Q: How does a binder cover a hydrophobic patch ringed by lysines and arginines without burying charge in the wrong place? That is the problem posed by this site on molybdenum cofactor guanylyltransferase from Methanonatronarchaeia.

The target: MRSAIILAGGNSTRFGSDKALYEIQDKIMIKHVAENLSQVADRIVAVAKDEAQGETIMARVSEIDEITYDPIKNYGPVAGIFAGLMTLREGTAVITGCDMPYINRKVINYLYKATDNHDAAVPKHKNGHLEFLPTTIKVKQGRKATKLALREADKRILNILQRIDVNYVPVSKIKEIDPELKTFKDINQIEDIEKPVCSENKSKNRLQPGR

The starting minibinder, 68 residues long: NRLIEEAEEYIEKTEDPERKEVLKRILREILRVPDPDRRERLLRLLLRAAQGDPRAFDFLKRLFVDDD

This is the structural model for those sequences.
């Protein structure tokens, strides 16, 4: 079974409003993520920050099968990951942010396959830098690792990875699938949003008018 | 500290003996969490569970009590 967990409870400070619910081309941002994931995942779970956000997401995003909640505000992503994994029994889950509307389904499919003989698959740059989102993780092993990480002092996602068998996937292999690495592009401000009508000289994650 | 004392008070008021014992176990486990900031946030969540919040209770039970 292939599942997806979308972390919707992240910080929205730069948007002045809820980033997950910000509209891009007539769809809220999390719907863009869910649509891309629905093509490679059998089940999609969103981890909402509160009941109001969860109700809005469920009403507007038909691709999401279940809403769960991270009840510990500002505790870091590990608590949200644990909340999402608790809704699942087994298989492999991809973990994503709600702010990744350009996630490439073929990259996600590659990460699922890269997890087959391991506990997780995590993209790794040549210089050793890790891309923590998206990552794929076996549900049972991930749930156990996140539980232990929440009990310890280290809130970082890296604490989870140290407890399991990780396949570190070279980003160079991902670049063969997604040459612009759009899968790793997160939206932190309005300028990060790609412009669909006039994309004549796109060389960055954002196109400026008159360039 | 005052947060621990308040949690203990609400746990003792809990009428269901099974729920009370689960809450007591959760408190013991939280007090073993080494990071002070994380421990305080978990204590505040435990207080909500002891006051009747079912989502706080379920999360803490799954984190500290339930098996994999």
């Amino acid at each position: 079974m292939r599942s997806a967990i979308i972390l919707a409870g992240g910080n929205s400070t730069r948007f002045g409003s809820d980033k997950a619910l910000y509209e891009i081309q007539d769809k809220i941002m999390i719907k863009h993520v869910a649509e891309n994931l629905s093509q490679v995942a059998d089940r999609i779970v969103a981890v909402a920050k509160d009941e109001a956000q969860g109700e809005t997401i469920m009403a507007r995003v038909s691709e999401i099968d279940e809403i769960t909640y991270d009840p510990i505000k500002n505790y870091g992503p590990v608590a949200g990951i644990f909340a999402g994994l608790m809704t699942l029994r087994e298989g492999t889950a991809v973990i994503t942010g709600c702010d990744m509307p350009y996630i490439n389904r073929k990259v996600i499919n590659y990460l699922y396959k890269a997890t087959d003989n391991h506990d997780a698959a995590v993209p790794k740059h040549k210089n050793g830098h890790l891309e923590f989102l998206p990552t794929t993780i076996k549900v049972k092993q991930g749930r156990k690792a996140t539980k232990l990480a929440l009990r310890e002092a280290d809130k970082r996602i890296l604490n989870i990875l140290q407890r399991i068998d990780v396949n570190y996937v070279p980003v160079s292999k991902i670049k063969e699938i997604d040459p612009e690495l759009k899968t790793f592009k997160d939206i932190n401000q309005i300028e990060d949003i790609e412009k669909p009508v006039c994309s004549e000289n796109k060389s960055k994650n954002r196109l400026q008018p008159g360039r | 500290n005052r947060l621990i004392e308040e949690a203990e008070e609400y746990i003792e008021k809990t009428e269901d003996p099974e729920r009370k014992e689960v809450l007591k176990r959760i408190l013991r486990e939280i007090l073993r969490v080494p990071d002070p900031d994380r421990r305080e946030r978990l204590l505040r969540l435990l207080l909500r569970a002891a006051q009747g919040d079912p989502r706080a209770f379920d999360f803490l039970k799954r984190l500290f009590v339930d098996d994999d």

A: Every structure and every shift in binding here is a prediction, not a measurement. The target's patch includes Pro71, Ile72, Tyr75, Phe82, Met86 and Leu150, with Lys147, Arg151 and Lys155 along its edge. The binder meets it mainly through helix 3, carrying Arg38, Arg41 and Leu45, and helix 4, carrying Arg55, Phe59 and Leu63. Each candidate is compared with the baseline, the best design so far.

Q: What would you expect from L42I/D66N?

A: Expect weaker binding, likely, so the baseline stays. Binder position 42 only grazes the target with either side chain, and Asn66 keeps the backbone hydrogen bond to target Lys147. The contacts don't explain the drop, though removing an acid near a lysine may cost some attraction.

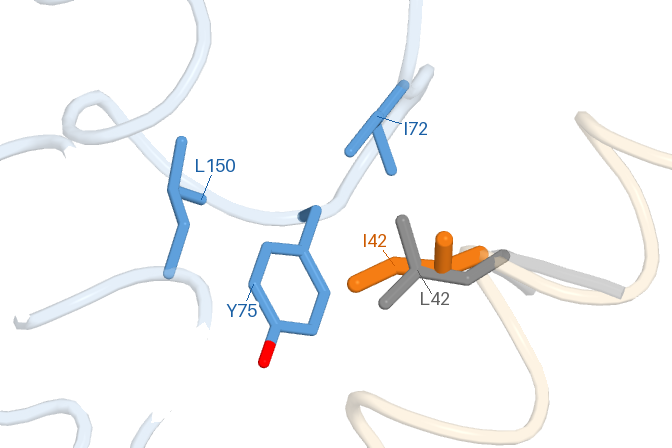
L42I beside target Ile72, Tyr75 and Leu150, with the old side chain gray, the new one orange and target residues blue. In every panel, a dashed line is a polar contact in that particular model; some don't hold up in repeat predictions, and the text doesn't count them.

Q: Your verdict on D35E/L42Y/F64R?

A: Predicted to be highly detrimental. No reliable bound arrangement emerges, so there are no new contacts to read. Binder Phe64 originally rests against target Arg151, where an arginine might be repelled, but the larger side chains at 35 and 42 could also interfere.

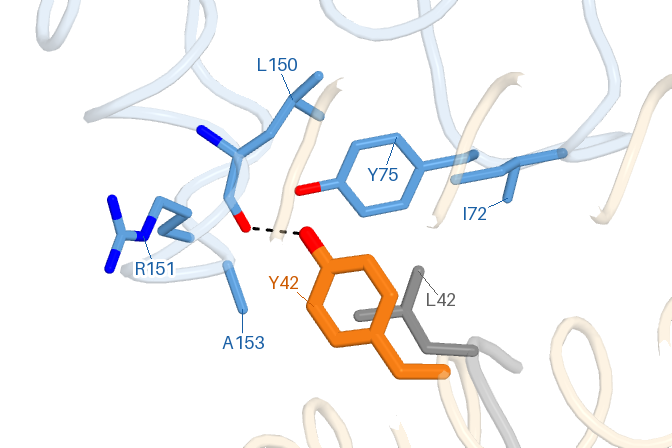
L42Y with target Ile72, Tyr75, Leu150, Arg151 and Ala153.

Q: Good or bad for binding: L45V/R55H/F64L?

A: Neither, as modelled, and the baseline stands. Binder Val45 still covers target Pro71 and Ile72. His55 stays against target Tyr69 but lacks the salt bridge to Glu51, and Leu64 hardly reaches target Arg151. A new contact between binder Phe59 and target Ala83 may partly compensate.

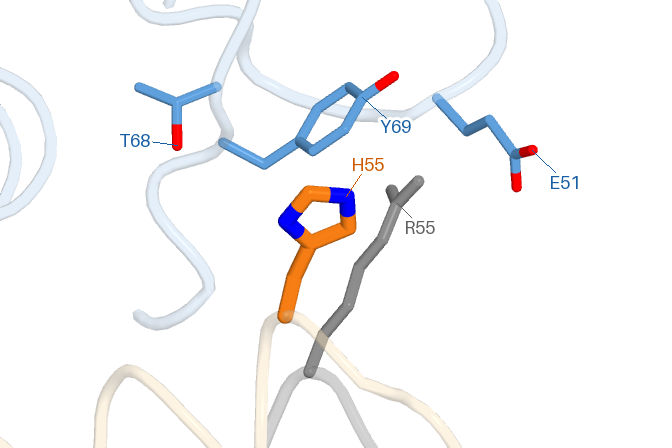
R55H with target Glu51, Thr68 and Tyr69.

Q: What should happen with R55K/D67E?

A: Expect weaker binding, probably. Both changes conserve charge: binder Lys55 still pairs with target Glu51 and leans on Tyr69, while position 67 remains at the fringe of target Lys147. These contacts offer no clear reason for the loss.

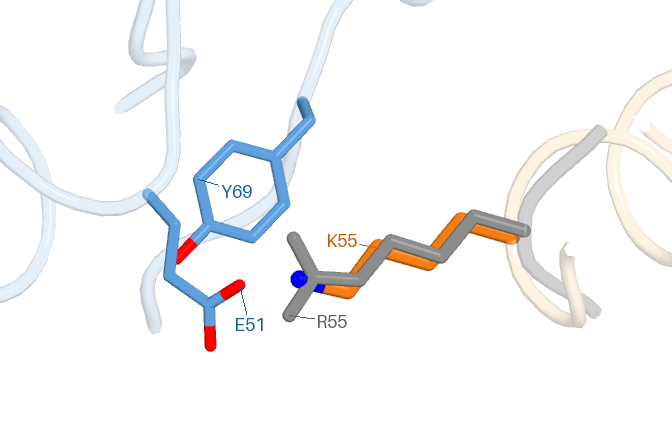
R55K with target Glu51 and Tyr69.

Q: How do you judge L63E/F64R?

A: Severely detrimental in the prediction, which cannot place this candidate with confidence. In the baseline, binder Leu63 nestles among target Phe82, Lys147 and Leu150. Glutamate would probably pay heavily for shedding water there, and Arg64 again brings positive charge toward target Arg151.

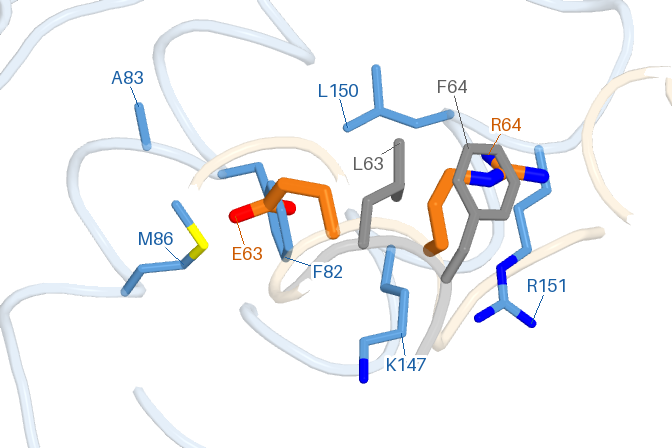
L63E/F64R laid onto the baseline's pose, near target Phe82, Lys147, Leu150 and Arg151.

Q: Is L42E/F64W good or bad?

A: Neither good nor bad for predicted binding, so it isn't kept. Binder Glu42 lies more firmly against target Ile72 than leucine does, and Trp64 preserves an aromatic face against target Arg151. Elsewhere, the losses include binder Asp37's salt bridge to target Lys155, so gains and costs may cancel.

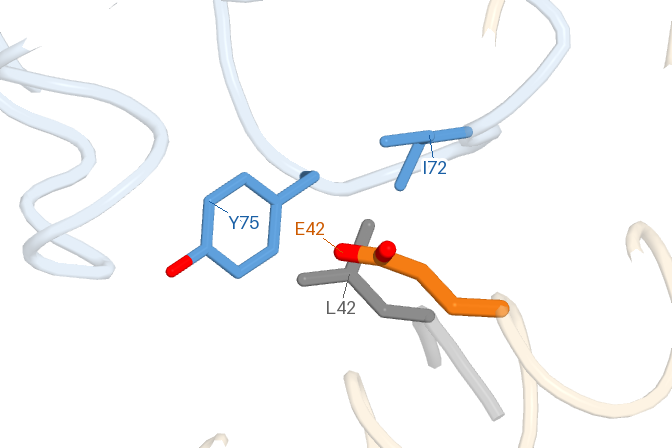
L42E with target Ile72 and Tyr75.

Q: What would R38K/L63E/F64W do against the target?

A: Expect much weaker binding, with no dependable pose. Binder Arg38 hydrogen-bonds to target Tyr75 and to the backbone of Ala149, Leu150, Glu152 and Asp154. Lysine's single amino group is unlikely to reproduce that network. However, this candidate also puts an acid at 63, so the blame cannot be divided.

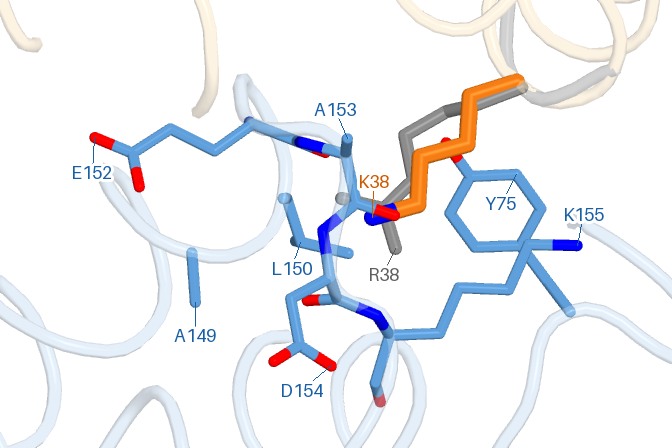
R38K laid onto the baseline's pose, near target Tyr75, Ala149, Leu150, Glu152 and Asp154.

Q: And the verdict on D35E/R38K/F59M?

A: Computed to be strongly detrimental, again without a trustworthy complex. Binder Leu63 is intact this time. Lysine may disrupt the network at 38, while flexible methionine may poorly replace the Phe59 ring against target Pro71, Ile72, Phe82 and Met86. A contribution from Glu35 remains possible.

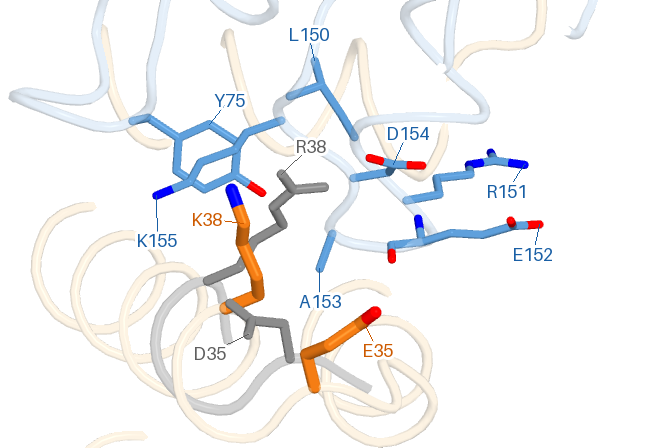
R38K/D35E with target Tyr75 and the stretch from Leu150 to Lys155.

Q: Good or bad: R38L/R44E?

A: Good for predicted binding, and this candidate becomes the baseline. Binder Leu38 trades arginine's hydrogen bonds for nonpolar contact with target Ile72, Tyr75 and Ala153. Binder Leu42 also settles against Ile72, although Asp37 loses its salt bridge.

Hydrogen bonds must repay the cost of taking a charged group out of water, so leucine may fill this spot more cheaply than arginine or lysine. Binder Glu44 makes no lasting target contact, but its charge could suit the basic surroundings. Neither change can take sole credit.

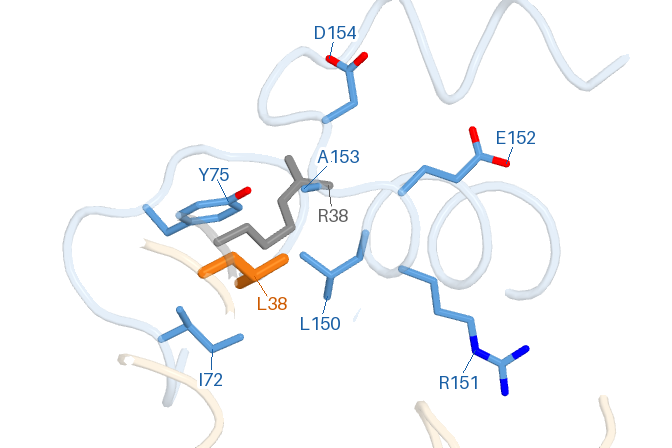
R38L with target Ile72, Tyr75, Leu150 and Ala153.

Q: What do you expect if L45V/R62A/F64L is added?

A: Expect stronger binding, probably, and all three changes carry forward. Binder Ala62 keeps contact with target Phe82 and Met86, gains a backbone hydrogen bond to Lys147, and removes a positive charge from beside Arg143. Val45 reaches target Ile72 as well as Pro71, while Leu64 largely lets go of target Arg151.

Relief of repulsion at 62 is a plausible cause, since L45V/F64L appears earlier in a neutral candidate. That one also carries R55H on a different baseline, so the comparison is only suggestive.

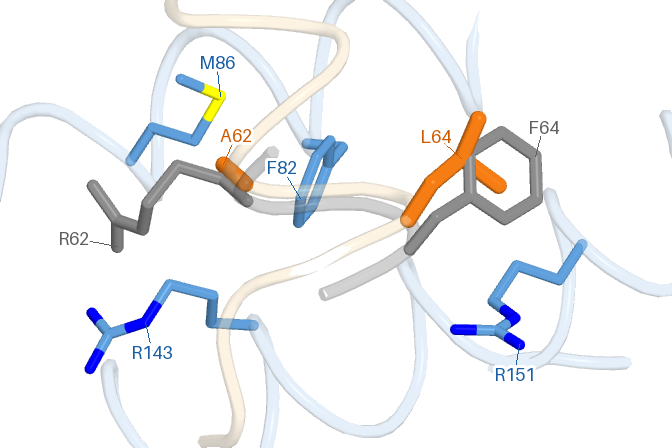
R62A/F64L with target Phe82, Met86, Arg143 and Arg151.

Q: Verdict on D37E/F59K/L64G?

A: Very detrimental by prediction, with no convincing docking. Binder positions 37 and 64 are peripheral in this baseline, but Phe59 sits on target Pro71, Ile72, Phe82 and Ala83. Lysine would bring charge into that nonpolar group, and glycine may also loosen the end of helix 4.

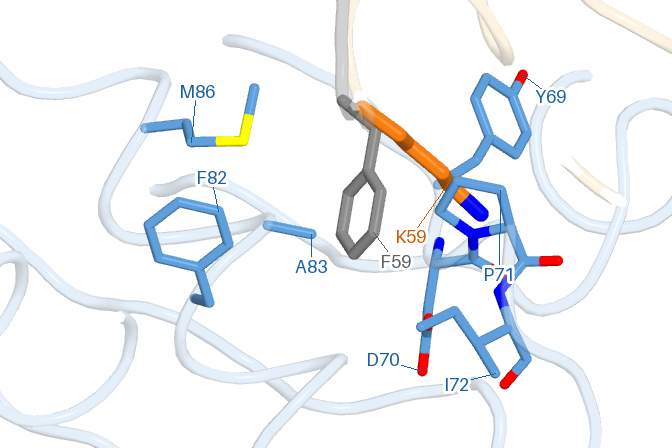
F59K laid onto the baseline's pose, near target Pro71, Ile72, Phe82 and Ala83.

Q: Does E29P/L64I help or hurt?

A: It hurts predicted binding. Both binder positions lose their faint contact with target Arg151. Since little is lost directly, the cost may lie within the binder: proline lacks the backbone amide hydrogen that helix 2 would normally use.

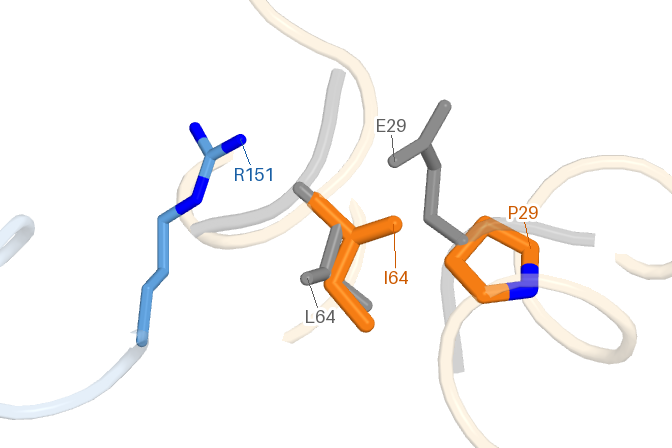
L64I/E29P with target Arg151.

Q: What would you anticipate from E29Q/V45I/L63W?

A: Expect far weaker binding. Binder Gln29 gains a hydrogen bond to target Arg151, and Ile45 keeps valine's partners. But Trp63 loses leucine's packing against target Phe82 and Lys147, and binder Leu42, Arg48 and Phe59 all give up contacts. The bulky ring may be shifting the whole fit.

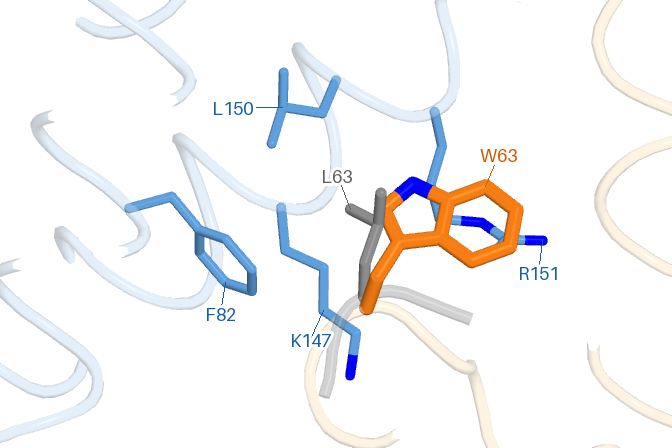
L63W with target Phe82, Lys147, Leu150 and Arg151.

Q: How does L42K/D58L/D66R rate?

A: Highly detrimental, as computed. Binder Lys42 exchanges packing on target Ile72 for a hydrogen bond to the Leu150 backbone. Arg66 loses the backbone bond to target Lys147, and position 58 still only brushes target Met86. Every change makes the binder more positive, which probably suits this basic rim poorly.

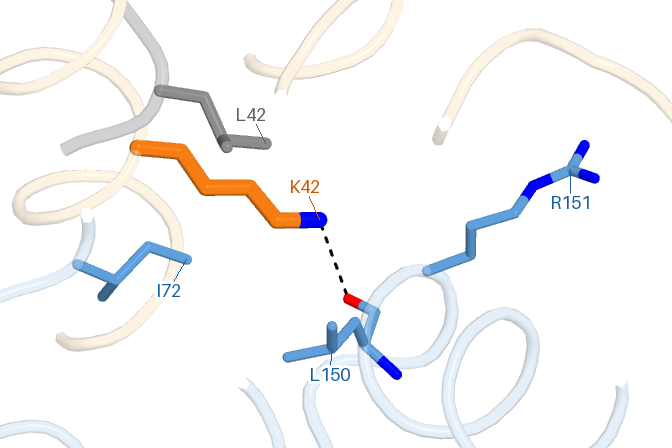
L42K with target Ile72, Leu150 and Arg151.

Q: Good or bad for binding: R41Y/R55K?

A: Bad, the prediction says. Binder Tyr41 still lies against target Ile72 and Tyr75 but lacks arginine's hydrogen bond to the Lys73 backbone. Lys55 keeps target Tyr69 and this time loses the Glu51 salt bridge. Packing survives at both positions, which points to the polar links as the likely cost.

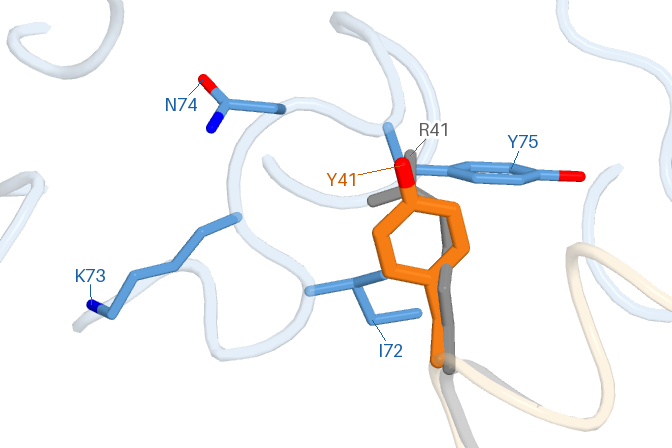
R41Y with target Ile72, Lys73, Asn74 and Tyr75.

Q: What is the outlook for E29P/F59Y/A62Q?

A: Expect weaker binding, likely. Binder Tyr59 retains the ring's contacts, reaches target Met86 and hydrogen-bonds to the Ala79 backbone. Meanwhile Gln62 loses target Phe82, and Pro29 may strain helix 2. Tyrosine's own effect cannot be separated from theirs.

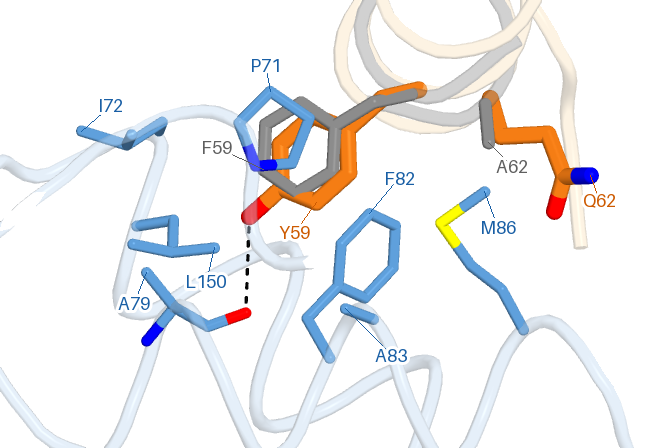
F59Y/A62Q with target Pro71, Ile72, Ala79, Phe82 and Met86.

Q: Your verdict on R55H/L63W/D68E?

A: Predicted to be severely detrimental. Here binder Trp63 does reach target Phe82, and Ile72 too, so lost packing cannot be a general account of tryptophan. His55 gives up the salt bridge to target Glu51 while bonding to the Tyr69 backbone, and Glu68 loses aspartate's bridge to target Arg143. Those losses, or crowding at 63, could be responsible.

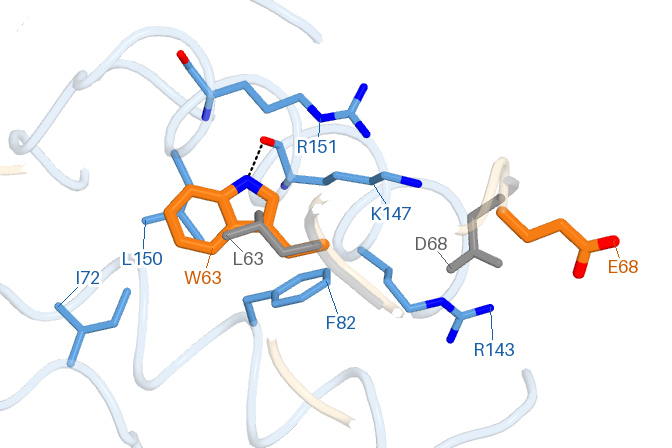
L63W/D68E with target Ile72, Phe82, Arg143, Lys147, Leu150 and Arg151.

Q: Is R55L/L63K good or bad?

A: Very bad in the prediction, and the binder's placement becomes uncertain. Leu55 cannot form a salt bridge with target Glu51. Lys63 would put a positive charge beside target Phe82 and Leu150, with Lys147 and Arg151 close enough that repulsion may add to the cost.

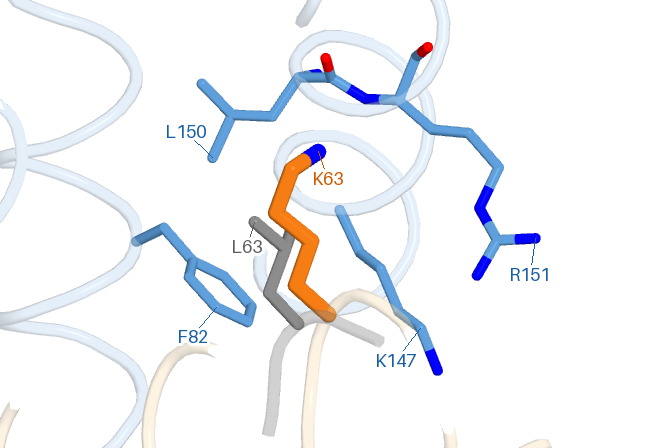
L63K with target Phe82, Lys147, Leu150 and Arg151.

Q: Which design comes out best overall?

A: The one carrying R38L/R44E/L45V/R62A/F64L, which is predicted to be far better than the start and has a confidently modelled interface.

Its sequence: NRLIEEAEEYIEKTEDPERKEVLKRILREILRVPDPDLRERLLEVLLRAAQGDPRAFDFLKALLVDDD

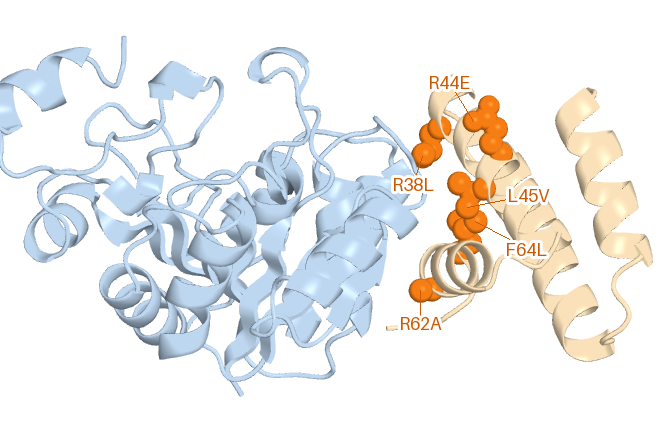
The whole final complex, with the target pale blue, the binder pale orange and side chains that differ from the start as orange spheres.

Q: So what does this target want from a binder?

A: The predictions favor a nonpolar center. Binder Phe59 supplies a ring against target Pro71, Ile72, Phe82 and Ala83, and Leu63 a medium-sized hydrophobic side chain against target Phe82 and Leu150. Binder Leu38, Leu42 and Val45 extend that surface, with small, uncharged Ala62 alongside.

Around the center, they favor keeping the polar links: binder Arg41 and Arg48 to the target backbone, Arg55 to target Glu51, and the tail's Asp66 and Asp68 to target Lys147 and Arg143. Position 64 appears able to do without a ring.

They disfavor candidates with charge at binder position 63, tryptophan there, lysine at 38 or 59, proline in helix 2, or extra positive charge facing the basic rim. Because the changes always come in groups, each of these single-position preferences remains an inference.